# A nanobody against phage major tail protein 2

The target was phage major tail protein 2 from Planctomycetota, or possibly one domain of it. The site comprised a helical surface with neighbouring strands and loops. All structures and outcomes here are computed predictions that no experiment has checked.

Target sequence: MSGNPVIGKDCVLASFPISGWASPVYSTVENAKNVSQPGVTKNMISLMARSSGGWDLKGAGFKSMDLQFGYLYETEDTVLAMLRDSYVNDTIIGFAVLDGPSDGVHPEGTDAGDAYDVEGWKFAGMVSEFPTGEELEEGKTYDIKVDAARYKLSGTLLLPTWVTIAGTVDAGE

Starting nanobody: QVQLVESGGGLVQAGGSLRLSCAASGSILSENLVGWYRQAPGKQRELVAAILFDGNIYYADSVKGRFTLSRDNAKNTVYLQMNSLKPEDTAVYYCNVPSLKNYWGQGTQVTVSS

Backbone model:
């Protein structure tokens, strides 16, 4: 069964260089906590016509996507520096919110029938909310927000996309 | 299996310079976040410098102006040029990328004598 992220369980947040969009090499954001399915909102547009009989009947408008998660601060690291840079300098980061291991490799000992294909959203993201100042304290979790951002790679507009990563079992040897 | 190998450490007098190298097989360093960390005995590993996705470079305040991070994609190598070294810079230095977060090698020892 594929399609939706696992409800009621934390998802795995992964990042990747946006230049690798077509075949991402995902890196798990290990200090991300309380990662949930991205929020998707569809703005409805009023369609005004005399045939509407006095009703405000709607058509489809634009969709937006955002992701909120906690980042456990232990010390400055490259991922936190990347997230800060995205907030400050509008850098686009590839993100994926996945229902399993970011490389599709399930732990050694997993039965082959349980090595499900890992699925979730990937999108071009920009950090839109980030803790400011030098008040970060070891052991605290800080809220970060990422919005799906407009980005073209080689002339192609990148849209939030549902991805599937083939599930396999770690052979351990 | 991709591994990162640090080199270039040594013993140097305060005020001196060293150039650290981080080499990898394949292209893991050319399009990824790459960070130099250091760990002194009894202390937590700390990020010293990092190359970010947009080409901006992060430096910890303690090394800003003295350390320079650069990348040579043709050689699959990242360099940390350390100038005006202080005894406080004494540590084992490690390079790392996010996909290898849990695979810390031996590092390269830098010892700065006063």
């Amino acid at each position: 069964m594929s399609g939706n992220p696992v409800i009621g369980k934390d998802c795995v947040l992964a990042s990747f260089p946006i230049s690798g969009w077509a075949s991402p090499v995902y890196s798990t954001v290990e200090n991300a906590k309380n990662v949930s399915q991205p929020g998707v909102t569809k703005n409805m547009i009023s369609l005004m016509a005399r045939s509407s009989g006095g009703w405000d009947l709607k058509g489809a408008g634009f969709k937006s996507m955002d992701l909120q998660f906690g980042y456990l601060y232990e010390t400055e690291d490259t991922v936190l520096a990347m997230l800060r840079d995205s907030y400050v300098n509008d850098t686009i980061i590839g993100f994926a919110v996945l229902d399993g291991p970011s490389d599709g490799v399930h732990p050694e000992g997993t039965d082959a029938g349980d090595a499900y294909d890992v699925e979730g959203w990937k999108f071009a993201g920009m950090v839109s909310e980030f803790p400011t100042g030098e008040e970060l304290e070891e052991g605290k979790t800080y809220d970060i927000k990422v919005d799906a951002a407009r980005y073209k790679l080689s002339g192609t507009l990148l849209l939030p996309t549902w991805v599937t990563i083939a599930g396999t079992v770690d052979a351990g040897e | 299996q991709v591994q990162l190998v640090e080199s270039g450490g040594g013993l140097v007098q305060a005020g001196g310079s060293l150039r650290l190298s981080c080499a990898a097989s394949g292209s893991i360093l050319s399009e990824n976040l790459v960070g130099w960390y250091r760990q002194a005995p009894g202390k937590q590993r700390e990020l010293v410098a990092a190359i970010l996705f947009d080409g901006n470079i992060y430096y910890a305040d303690s090394v800003k102006g003295r350390f320079t991070l650069s990348r040579d994609n043709a050689k699959n190598t990242v360099y940390l040029q350390m100038n005006s070294l202080k005894p406080e810079d004494t540590a084992v230095y490690y390079c790392n990328v996010p996909s290898l977060k849990n695979y810390w090698g031996q590092g390269t020892q830098v010892t700065v004598s006063s």

Numbering is sequential along each chain and follows no antibody scheme. Initially, binder L33, Y37 and L47 gathered around target T78, while CDR2 reached target M82, D85 and the nearby strands.

## CDR2 and the CDR3 edge

The first variant was F53→Y, in CDR2, where phenylalanine lay against target F16, P17, M82 and I93. Predicted binding improved, and this became the running best. Tyrosine kept those contacts and added hydrogen bonds to target S15 and the backbone of S15 and F16, probably because its hydroxyl suited the polar rim of this hydrophobic patch. Binder E31 also gained a hydrogen bond to target S19.

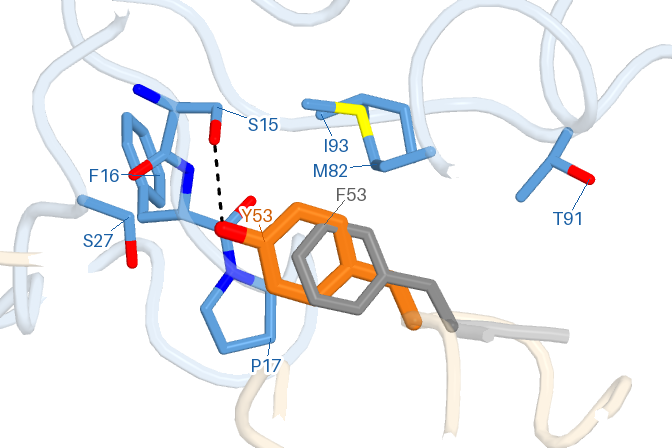
F53→Y beside target S15, F16, P17, M82 and I93, with the old side chain gray, the new one orange and target residues blue. In every panel, a dashed line is a polar contact in that particular model; the discussion ignores those that don't recur across predictions.

Y53→K/N56→D/P98→N/L100→Y replaced that tyrosine along with binder N56, hydrogen-bonded to target D85; P98, resting on target T78 and V79; and L100, which had no stable partner. The modelled interaction became much weaker. No reliable pose emerged, perhaps because the ring was gone and an acid now faced target D85.

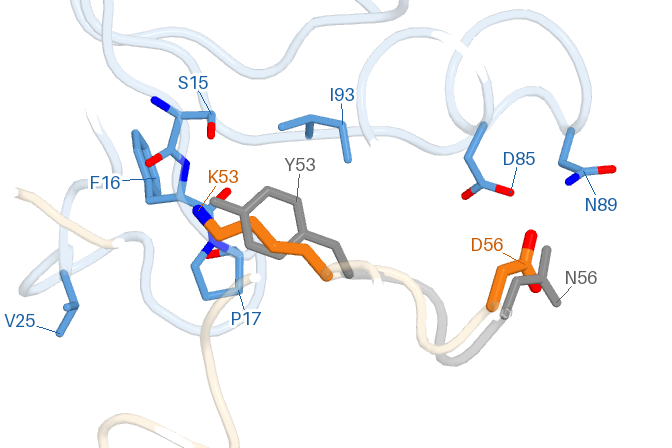
Y53→K/N56→D overlaid on the earlier pose, near target F16, P17 and D85.

S99→G removed a CDR3 side chain that only brushed target Y26 and S27. Predicted binding was essentially unchanged, and the replacement was set aside. Glycine grazed target S27, T28 and E30, suggesting that the serine had contributed little.

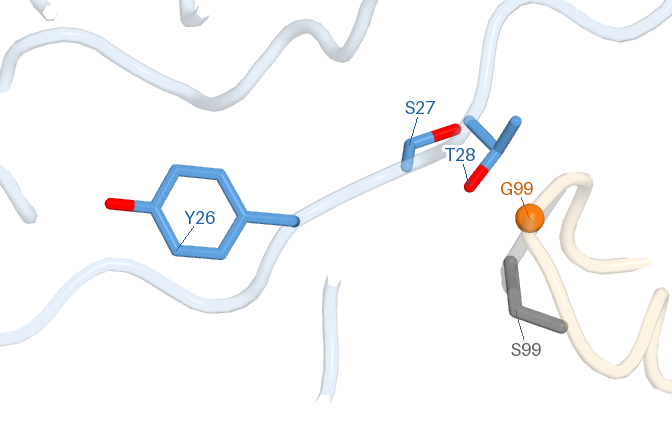
S99→G beside target Y26, S27 and T28.

In L33→I/L52→F/Y53→S/N56→R, binder Y53 and N56 changed together with L33, which touched target T78 and M82, and L52, which touched target A81, M82 and D85. Predicted affinity fell sharply. The nanobody could not be placed with confidence, and loss of the ring at 53 was one plausible cause.

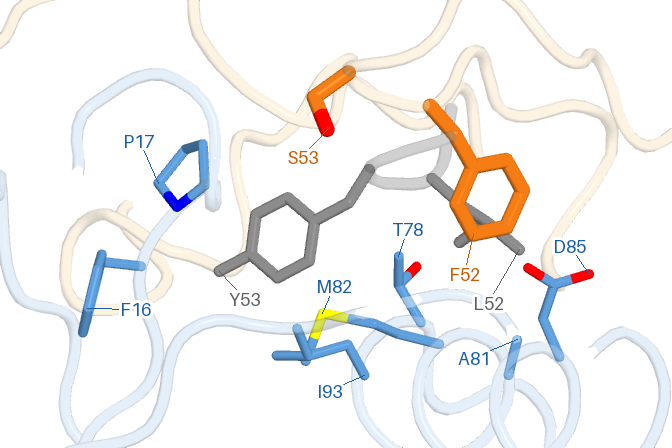
Y53→S/L52→F with target F16, A81, M82 and D85.

K101→R exchanged a CDR3 lysine that had no lasting target contact. The modelled interaction stayed about as strong, so the running best stood. Arginine formed a salt bridge with target D103, possibly too exposed to water to add much.

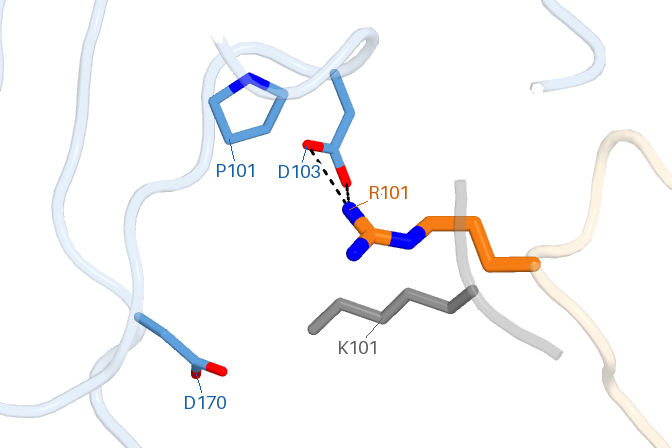
K101→R near target P101, D103 and D170.

Y53→Q changed only the residue lying on target S15, F16, P17, M82 and I93. Predicted binding was greatly reduced, with no dependable pose. A flexible polar side chain apparently could not substitute for the ring.

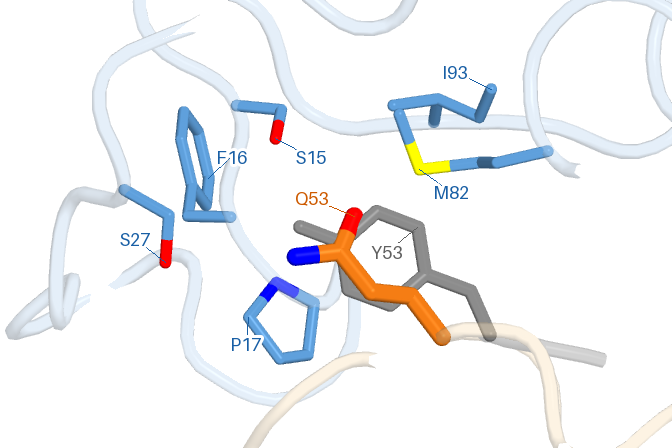
Y53→Q among target S15, F16, P17, M82 and I93.

L100→I altered a CDR3 leucine without a steady partner. Predicted affinity hardly moved, and leucine was retained. Isoleucine found no partner either, which probably explained the indifference.

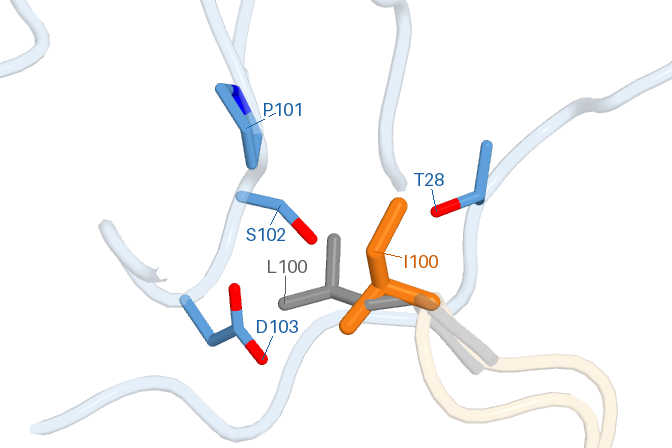
L100→I near target T28, S102 and D103.

## The helical face and its margins

L33→F/L52→F/Y58→F/P98→E changed binder residues that together covered target E76, T78, V79, A81, M82 and D85. The combination was expected to reduce affinity severely. No trustworthy pose remained to show why, though crowding or a charge beside target V79 could have contributed.

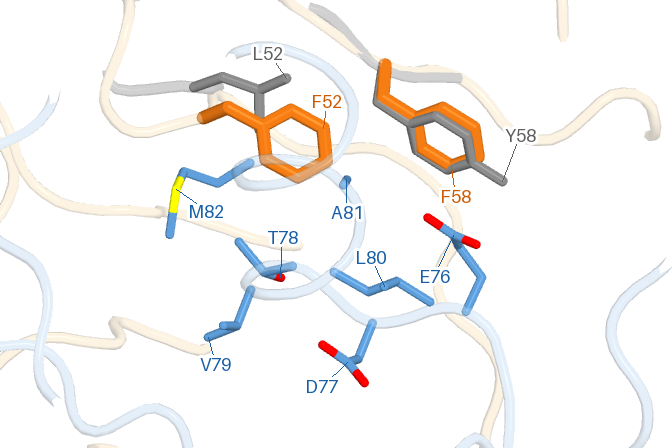
L52→F/Y58→F overlaid on the earlier pose, near target E76, A81 and M82.

G35→A/L52→V/D54→E/K101→H involved binder G35, just within reach of target T78; L52, on the helix; D54, hydrogen-bonded to target T91 but close to the like charge of target D85; and the unpartnered K101. The modelled interaction weakened greatly and the placement became uncertain. Valine may have covered the helix less well, or alanine crowded target T78.

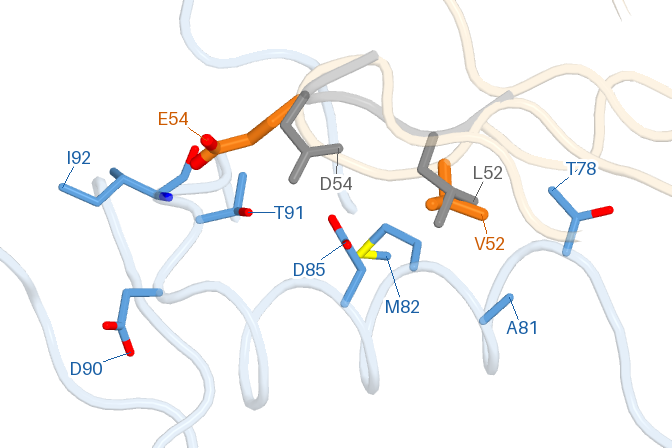
L52→V/D54→E overlaid on the earlier pose, near target M82, D85 and T91.

E31→R/L52→F/N56→D/S99→F replaced the binder's hydrogen-bond partners for target S19 and D85, plus the helix-facing L52 and lightly engaged S99. Predicted affinity dropped steeply, leaving no credible pose. Repulsion between binder D56 and target D85, or bulk at binder position 99, might have been responsible.

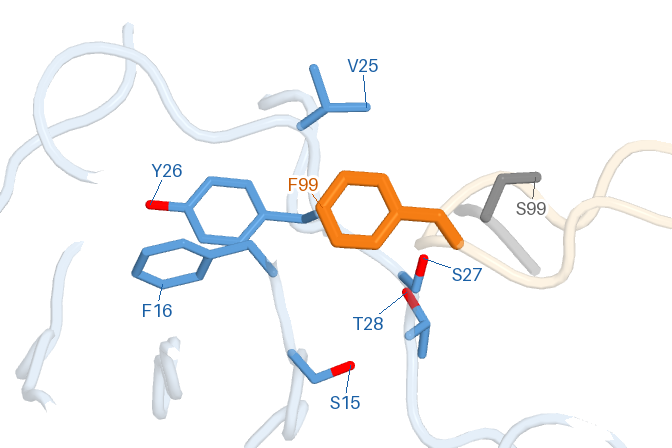
S99→F overlaid on the earlier pose, near target V25, Y26, S27 and T28.

L52→F/D54→S/S99→G/K101→R combined two previously tried CDR3 replacements with changes to binder L52, on target A81, M82 and D85, and binder D54, beside target T91 and D85. Predicted affinity rose, and all four were carried into the new running best.

Binder F52 covered the same helix residues, while S54 still touched target T91, without the hydrogen bond or the charge conflict. Binder G99 made a backbone-to-backbone hydrogen bond with target T28, and binder R101 paired with target D103 and lay against V105. Binder Y58 loosened its contacts, and Y53 lost its bond to the target F16 backbone. Since the CDR3 replacements had each been neutral alone, charge relief or broader helix coverage seemed the likelier cause, but neither was isolated and the four may have cooperated.

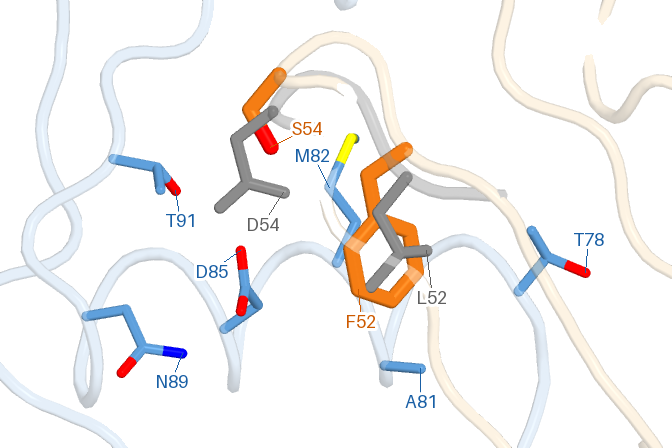
L52→F/D54→S with target A81, M82, D85 and T91.

## The strand patch and surrounding loops

E31→L/F52→Y/Y53→G/S54→G altered the binder's contacts with target S19, the helix, the patch around F16, and T91, respectively. Predicted binding was far poorer than for the running best. No pose was convincing, plausibly because the glycines removed packing surface and loosened CDR2.

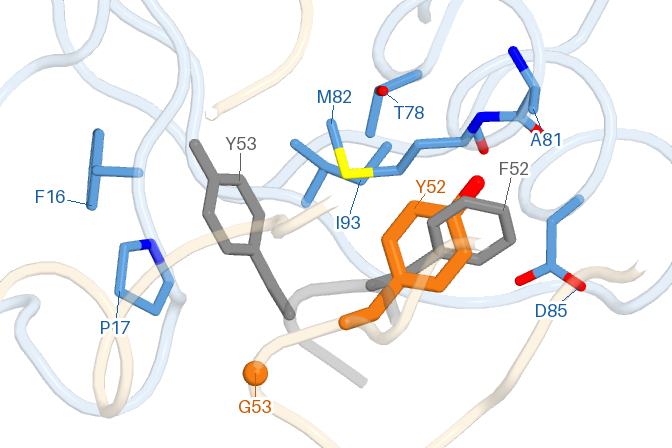
Y53→G/F52→Y overlaid on the earlier pose, near target F16, P17, M82 and D85.

Y53→L replaced the tyrosine that hydrogen-bonded to target S15 and spanned the patch as far as I93. The modelled interaction became much weaker. Leucine still touched target S15, F16, P17 and M82 but lost I93 and the hydrogen bond, and binder framework residues Y37 and Q44 lost hydrogen bonds too. Hydrophobicity without the ring's reach appeared insufficient.

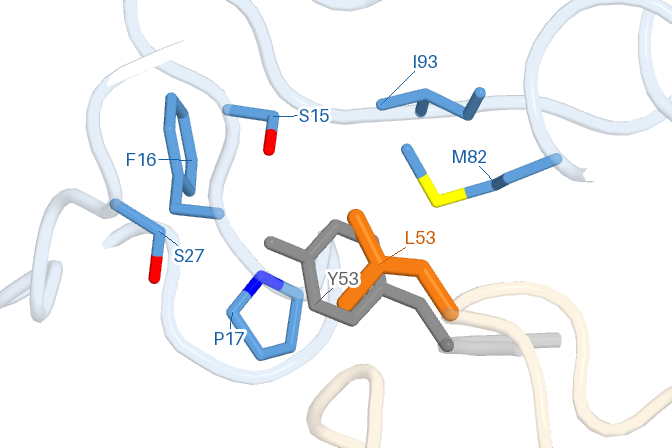
Y53→L among target S15, F16, P17, M82 and I93.

E31→A/Y53→W/P98→H/L100→V changed the same tyrosine and the binder residues meeting target S19, T78, V79 and S27. Predicted affinity fell. Binder H98 gained hydrogen bonds to target S27 and E30, but A31 and V100 made only glancing contacts, and the R101 salt bridge disappeared. Tryptophan, like leucine, missed target I93 and the S15 hydrogen bond, which may have accounted for part of the decline.

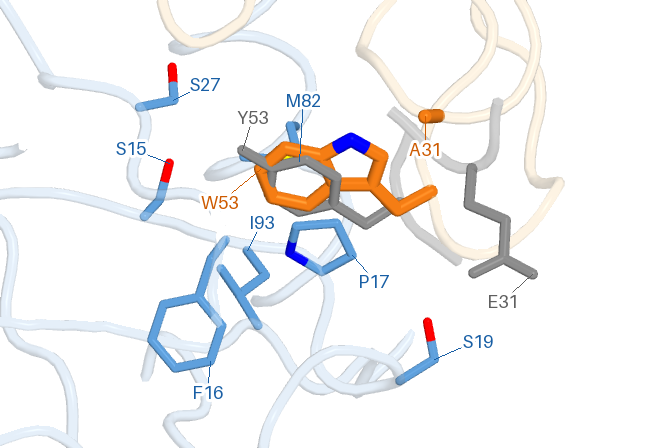
Y53→W/E31→A with target S15, P17, S19 and I93.

Y53→D/S54→E/Y58→F/L100→A affected binder Y53 on the patch, S54 on target T91, Y58 loosely beside target E76 and A81, and L100 on target S27. A large loss of affinity was predicted, and the pose was unresolved. Acids probably suited neither the hydrophobic patch nor the neighbourhood of target D85.

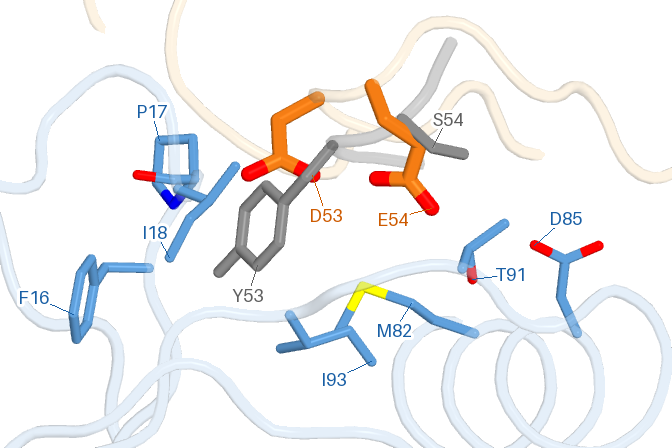
Y53→D/S54→E overlaid on the earlier pose, near target F16, D85 and T91.

## Around target T78

G35→F replaced a CDR1 glycine that only skimmed target T78. Predicted binding was drastically reduced. No reliable placement was found, suggesting that a ring could not fit where that threonine nestled against the nanobody.

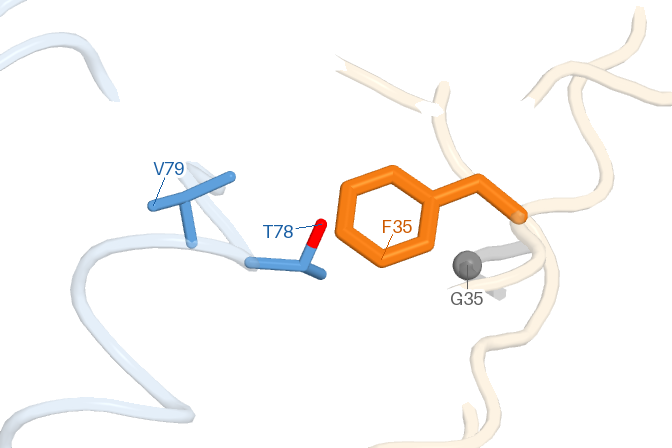
G35→F beside target T78 and V79.

## The whole interface

The best design carried L52→F/F53→Y/D54→S/S99→G/K101→R, and its predicted binding was far better than that of the starting nanobody.

Final sequence: QVQLVESGGGLVQAGGSLRLSCAASGSILSENLVGWYRQAPGKQRELVAAIFYSGNIYYADSVKGRFTLSRDNAKNTVYLQMNSLKPEDTAVYYCNVPGLRNYWGQGTQVTVSS

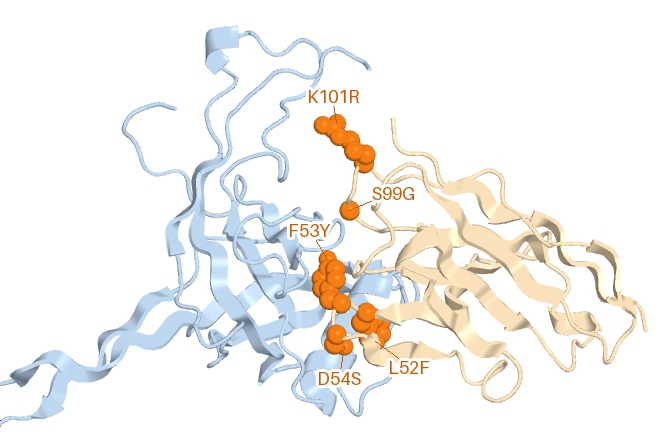
The final complex, with the target pale blue, the binder pale orange and side chains that differ from the start as orange spheres.

The predictions favored tyrosine at binder position 53, with its ring on target F16, P17, M82 and I93 and a hydrogen bond to S15. In the favored design, hydrophobic binder residues L33, F52 and P98 covered the helix, while framework Y37, Q44 and L47 held the stretch from target T75 to T78. Neutral polar side chains at binder 54 and 56 suited the surroundings of target D85. Binder G99 and R101 added edge contacts, though neither helped alone.

The predictions argued most directly against non-aromatic residues at binder 53 and bulk at 35. Less certainly, because they appeared only in combinations, they also disfavored tryptophan at 53 and acids at 54 or 56.